# A nanobody on the surface of Clot

The nanobody covers a patch of helices and loops on the plant thioredoxin-like protein Clot, where exposed tryptophans lie among charged side chains. Every structure and outcome here is computed by a model, and none is measured.

Target: MPLKLLDATISTFDSVFEKFRAEAPKNKANLIVFLADKDPSTSLSWCPDCVRAEPVIYKKLEATADDVALLRAYVGDRPTWRNPVHPWRVDSRFKLTGVPTLVRWENDAIKGRLEDHEAHVERKIDALVAGN

Starting nanobody: QVQLVETGGGLVQPGGSLKLSCAASGSPISSYNTGWYRQAPGKQRELVATMFRDGGTYSEDSVKGRFTISRDNAKNTVYLQMNSLKPEDTAVYYCNADRVHPDFLEYWGQGTQVTVSS

The predicted pose of the binder on its target:
Amino acid sequence: MPLKLLDATISTFDSVFEKFRAEAPKNKANLIVFLADKDPSTSLSWCPDCVRAEPVIYKKLEATADDVALLRAYVGDRPTWRNPVHPWRVDSRFKLTGVPTLVRWENDAIKGRLEDHEAHVERKIDALVAGN
Amino acid sequence: QVQLVETGGGLVQPGGSLKLSCAASGSPISSYNTGWYRQAPGKQRELVATMFRDGGTYSEDSVKGRFTISRDNAKNTVYLQMNSLKPEDTAVYYCNADRVHPDFLEYWGQGTQVTVSS
Repeated sequence: MPLKLLDATISTFDSVFEKFRAEAPKNKANLIVFLADKDPSTSLSWCPDCVRAEPVIYKKLEATADDVALLRAYVGDRPTWRNPVHPWRVDSRFKLTGVPTLVRWENDAIKGRLEDHEAHVERKIDALVAGN
Repeated sequence: QVQLVETGGGLVQPGGSLKLSCAASGSPISSYNTGWYRQAPGKQRELVATMFRDGGTYSEDSVKGRFTISRDNAKNTVYLQMNSLKPEDTAVYYCNADRVHPDFLEYWGQGTQVTVSS
């Protein structure tokens, strides 16, 4: 089944997230990945952990036979991310501490989470998608 | 407080080799992603290679196969072995220590000049 992608910035997140939530019952798994923005001059994320993790995440999710949705939430450039009142750092639902962060969204809550140092690990991505 | 000191730069002919060192003090280097960046005159600083906290590595495509990043935790040092050097590798090379967690400070060395010229 094709991977269902949604993309959000800080400013569009609320509307995109509501669409993501509304469509969630149709999917076998619903995931959010918080990512560093890409530098327009290089087309690479400013965060090397994201550069390493993104291809692995897409590979694993695209290979699944089930309907899976992925919301890619871009945290902004490095100065925006390091702001101590960044919306997703202070949001009690996410309490974001790093990028990439990959979460499973289920029953209107986070039910699994891979932090920046583990979001590239294939077996952990597989477990997250499966709900384990 | 982390301090980073780069050494090993210099003038080298095309095809030559250099090994850069980034010695860290104040904290274990393995607590950070460490990396090498370079900045040529008139260009923006660009990532060259990363040593992740878990020991994994990344290298930019333009240097893959020619540059190798390594880490010695006992010496608290990260290295960049640079082989088959080309004139376009001429730049100031900077060592960086960072964690994506926003409460960690980012640290940079002062840089070491690498010049590849006949």

Numbering runs sequentially along each chain, without an antibody scheme. Mutations are always in the binder, and each trial is compared with the baseline, the best design so far.

## The CDR3 loop

Q: Is the binder worse after Asp98 to Gly?

A: Yes, predicted binding is far worse. Asp98 forms salt bridges with target Arg78 and Arg82. Glycine has no side chain to replace them, and the model cannot place the binder reliably.

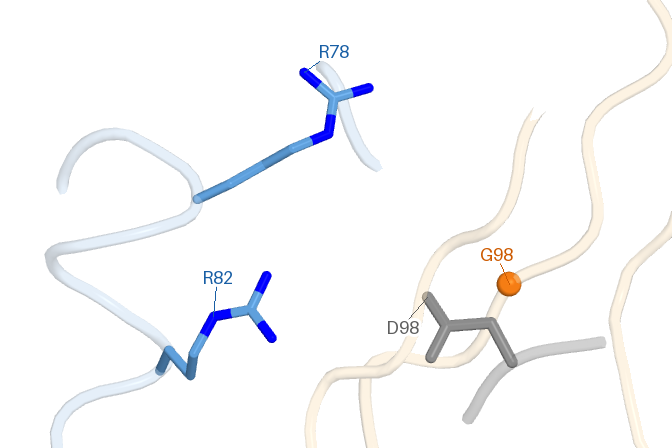
Asp98 to Gly near target Arg78 and Arg82, with the old side chain gray, the new one orange and target residues blue. Here and below, any dashes link polar atoms that lie close in one sampled model; the discussion ignores those that don't recur across predictions.

Q: Is Asp98 to Tyr a gain-of-binding mutation?

A: No, the predicted loss is large, and the pose is again uncertain. Tyrosine gives up the charge, and its rigid ring may be too bulky here.

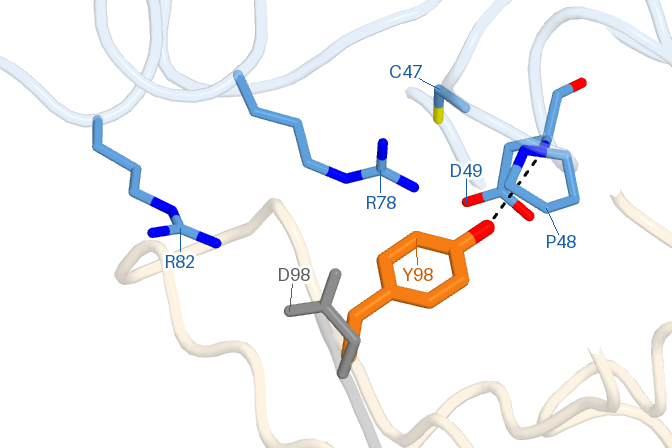
Asp98 to Tyr near target Pro48, Arg78 and Arg82.

Q: Does Pro102 to Tyr improve binding?

A: No, modelled binding falls sharply. Pro102 rests against target Trp81, Arg89 and Thr97, whereas tyrosine finds no lasting contact. The binder shifts, making some new contacts but pulling its Val100 off target Trp46 and Cys47.

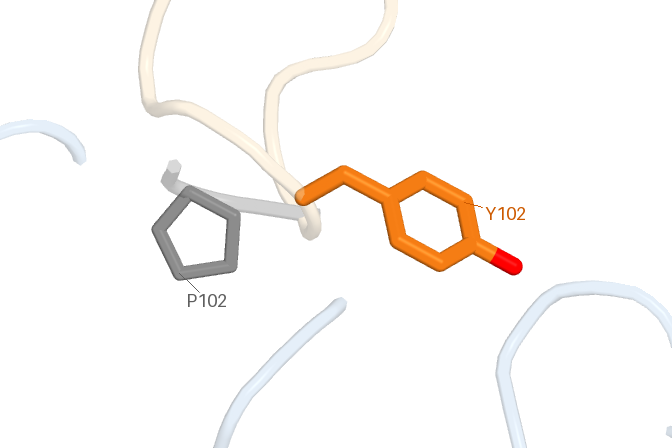
Pro102 to Tyr, with the old binder laid onto the new pose.

## The loops around CDR3 and their neighbours

Q: Is the binder worse after Tyr58 to Ala?

A: Yes, far worse in the prediction, with no trustworthy pose. The CDR2 tyrosine covers target Val51, which alanine is probably too short to reach.

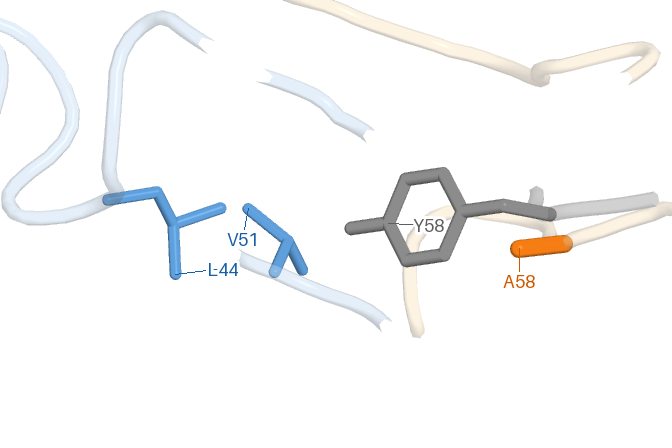
Tyr58 to Ala near target Leu44 and Val51.

Q: Do Tyr58 to Trp and Asp98 to Leu together gain binding?

A: Yes, predicted binding improves, and both enter the baseline. The larger ring keeps target Val51 and adds Leu44. Leu98 gives up the salt bridges and only grazes target Trp46 and Pro48, while binder His101 gains hydrogen bonding to target Thr97. Neither mutation can take sole credit, but position 98 evidently need not be charged.

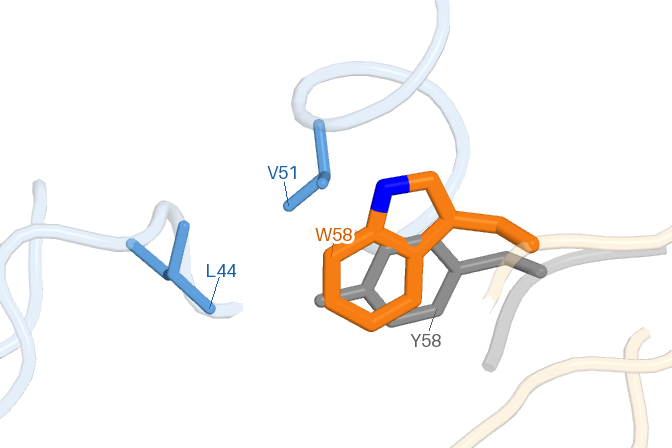
Tyr58 to Trp near target Leu44 and Val51.

Q: Does Asn33 to Tyr improve binding?

A: No, computed binding is much worse, and the pose is doubtful. This CDR1 asparagine hydrogen bonds to target Asp49, in a space that may not hold a ring.

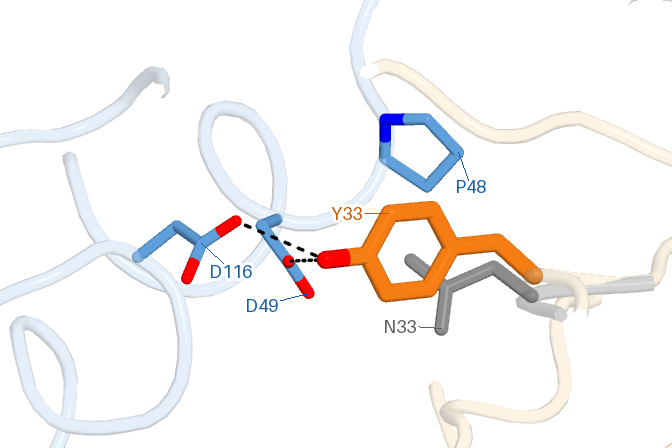
Asn33 to Tyr near target Pro48, Asp49 and Asp116.

Q: Is the binder worse after Glu106 to Ile?

A: Yes, the model predicts a steep loss and settles on no dependable pose. Glu106 in CDR3 lies along target Arg78 and forms a salt bridge with it. Isoleucine cannot pair with that charge, which likely explains the result.

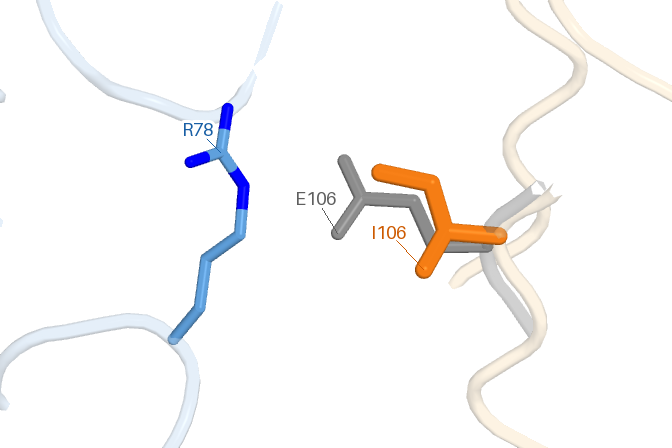
Glu106 to Ile near target Arg78.

Q: Is Phe52 to Tyr a gain-of-binding mutation?

A: No, it loses predicted binding. Both rings sit in CDR2 against target Pro48, Asp49 and Arg52, and tyrosine adds a hydrogen bond to the Pro48 backbone. The contacts do not explain the loss, though taking a hydroxyl out of water may cost more than the bond repays.

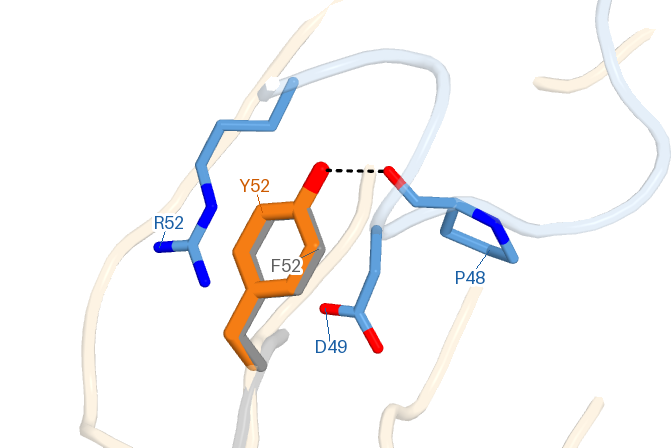
Phe52 to Tyr near target Pro48, Asp49 and Arg52.

## CDR3 from the tryptophans to Asp116

Q: Does Phe104 to Asn improve binding?

A: No, predicted binding drops a long way. Phe104 nestles among target Trp46, Arg78, Trp81 and Arg82, while asparagine only hydrogen bonds to Arg78. Binder Val100 also leaves Trp46 and Cys47. A small polar group seems unable to fill this hollow.

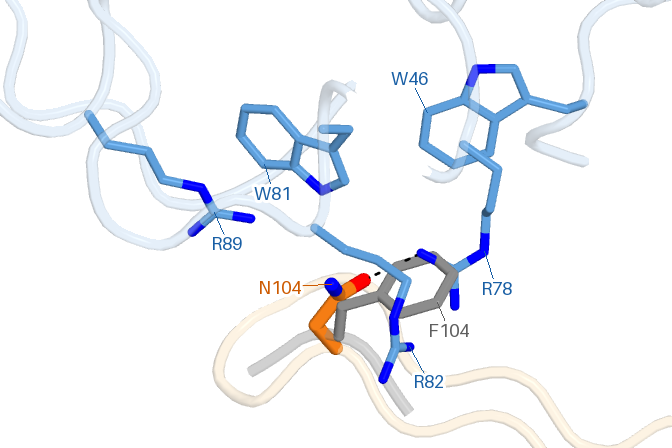
Phe104 to Asn near target Trp46, Arg78, Trp81 and Arg82.

Q: Is the binder worse after Leu98 to Met?

A: No, it is predicted to bind better, and Met98 joins the baseline. Leucine merely brushes target Trp46 and Pro48, but methionine packs against them. Its flexible, unbranched chain plausibly fits a gap that glycine leaves empty and tyrosine crowds.

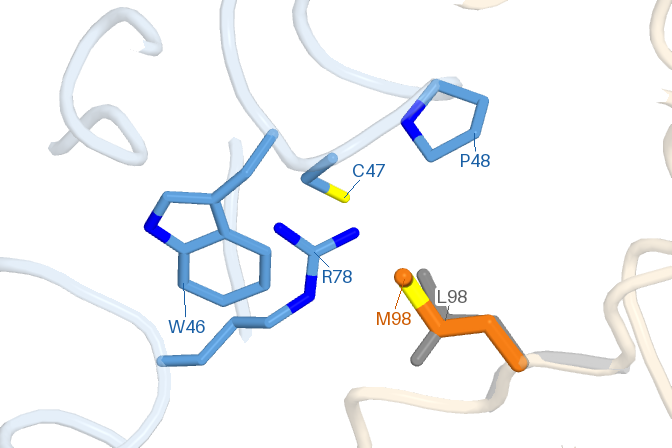
Leu98 to Met near target Trp46 and Pro48.

Q: Is Pro102 to Gly a gain-of-binding mutation?

A: Yes, modelled binding rises, and Gly102 is carried forward. In this baseline, proline has little contact with target Arg89 and Thr97. Glycine's backbone hydrogen bonds to Arg89 and to the backbone of Thr97, and binder His101 gains a hydrogen bond to target Asp116. Removing the proline ring frees a backbone NH and may let the loop settle closer.

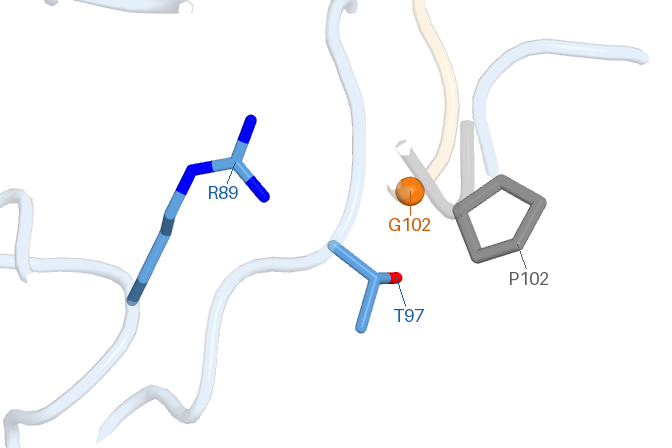
Pro102 to Gly near target Arg89 and Thr97.

Q: Does His101 to Arg improve binding?

A: No, predicted binding stays about the same, so His101 remains. Histidine hydrogen bonds to target Thr97 and Asp116. Arginine keeps the Thr97 bond and forms salt bridges with target Glu115 and Asp116, but these may be too exposed to water to add much.

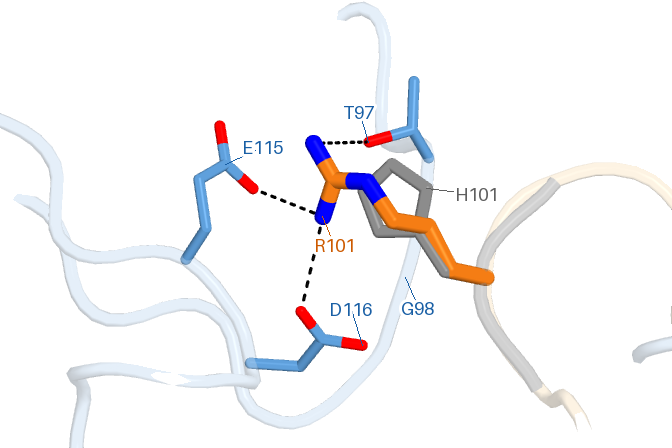
His101 to Arg near target Thr97, Glu115 and Asp116.

## The Pro48 and Trp81 sides of the interface

Q: Is the binder worse after Phe52 to Pro and Phe104 to Tyr together?

A: Yes, far worse by prediction, with no credible pose. Proline removes the ring lying on target Pro48, Asp49 and Arg52, while tyrosine brings a hydroxyl to the hollow by Trp81. Either or both could be responsible.

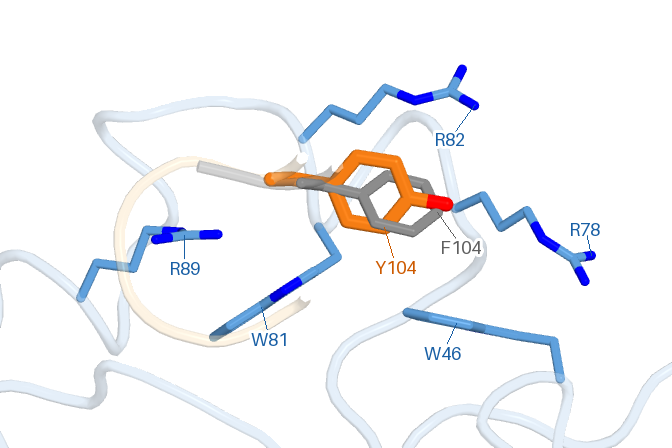
Phe104 to Tyr near target Trp46, Arg78, Trp81 and Arg82.

Q: Do Asn33 to Asp and Gly102 to Tyr together gain binding?

A: No, the pair loses predicted binding. Asp33 replaces a hydrogen bond to target Asp49 with a close, like charge. Tyr102 keeps the backbone bonds to target Arg89 and Thr97 and packs against Thr97, unlike in the starting design. Repulsion is a plausible cause, but the trial does not separate the mutations.

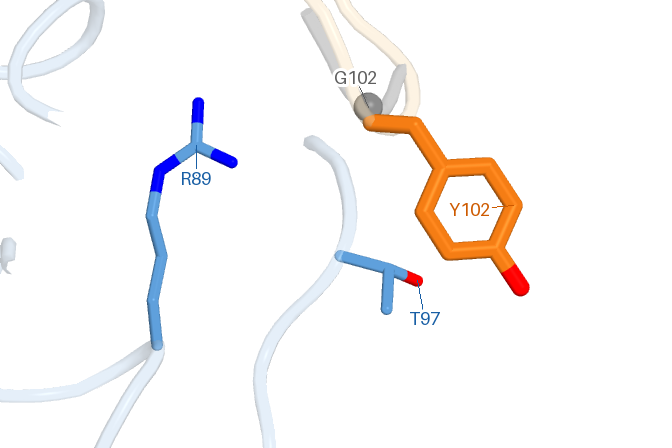
Gly102 to Tyr near target Arg89 and Thr97.

Q: Does Phe52 to Ile improve binding?

A: No, computed binding is far worse. Isoleucine still touches target Asp49 and Arg52 but loses Pro48, which binder Asn33 now meets. A branched chain appears to be a poor substitute for a flat ring against this proline.

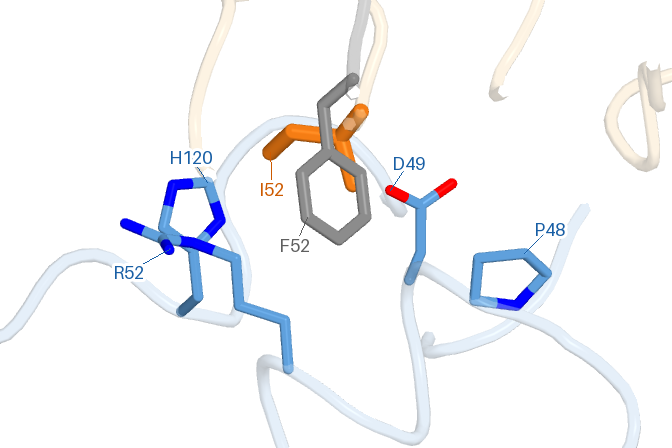
Phe52 to Ile near target Pro48, Asp49 and Arg52.

Q: Is the binder worse after Phe104 to Met?

A: No, it is predicted to bind about the same, and Phe104 stays. Methionine preserves the packing against target Trp46, Arg78, Trp81 and Arg82, suggesting that nonpolar bulk matters more here than aromaticity.

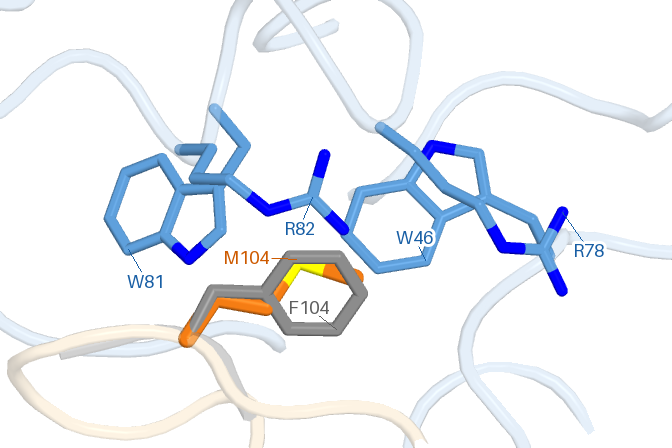
Phe104 to Met near target Trp46, Arg78, Trp81 and Arg82.

## What the surface wants

The best design carries Tyr58 to Trp, Asp98 to Met and Pro102 to Gly. It is predicted to bind far better than the start, with a confidently modelled interface.

Final nanobody: QVQLVETGGGLVQPGGSLKLSCAASGSPISSYNTGWYRQAPGKQRELVATMFRDGGTWSEDSVKGRFTISRDNAKNTVYLQMNSLKPEDTAVYYCNAMRVHGDFLEYWGQGTQVTVSS

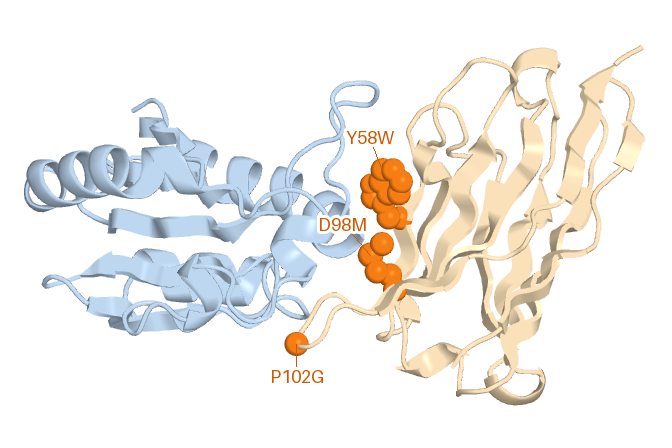
The final complex, with the target pale blue, the binder pale orange and side chains that differ from the start as orange spheres.

The predictions favor nonpolar packing at several binder positions: phenylalanine at 52 over target Pro48, a large aromatic at 58 over Leu44 and Val51, and flexible methionine at 98 beside Pro48. Position 104 takes phenylalanine or methionine between target Trp46 and Trp81, which binder Val100 also touches.

Among the polar contacts, they favor binder Asn33 facing target Asp49, Glu106 paired with Arg78, and histidine or arginine at 101 by Thr97 and Asp116. Glycine at 102 offers its backbone to target Arg89 and Thr97.

They argue against shrinking 58, stripping the charge from 106, or placing a small polar residue at 104. Tyrosine at 33 or 52, isoleucine at 52, and glycine or tyrosine at 98 also fare poorly, and an acid facing target Asp49 is suspect. An added hydrogen bond or salt bridge does not by itself ensure better predicted binding.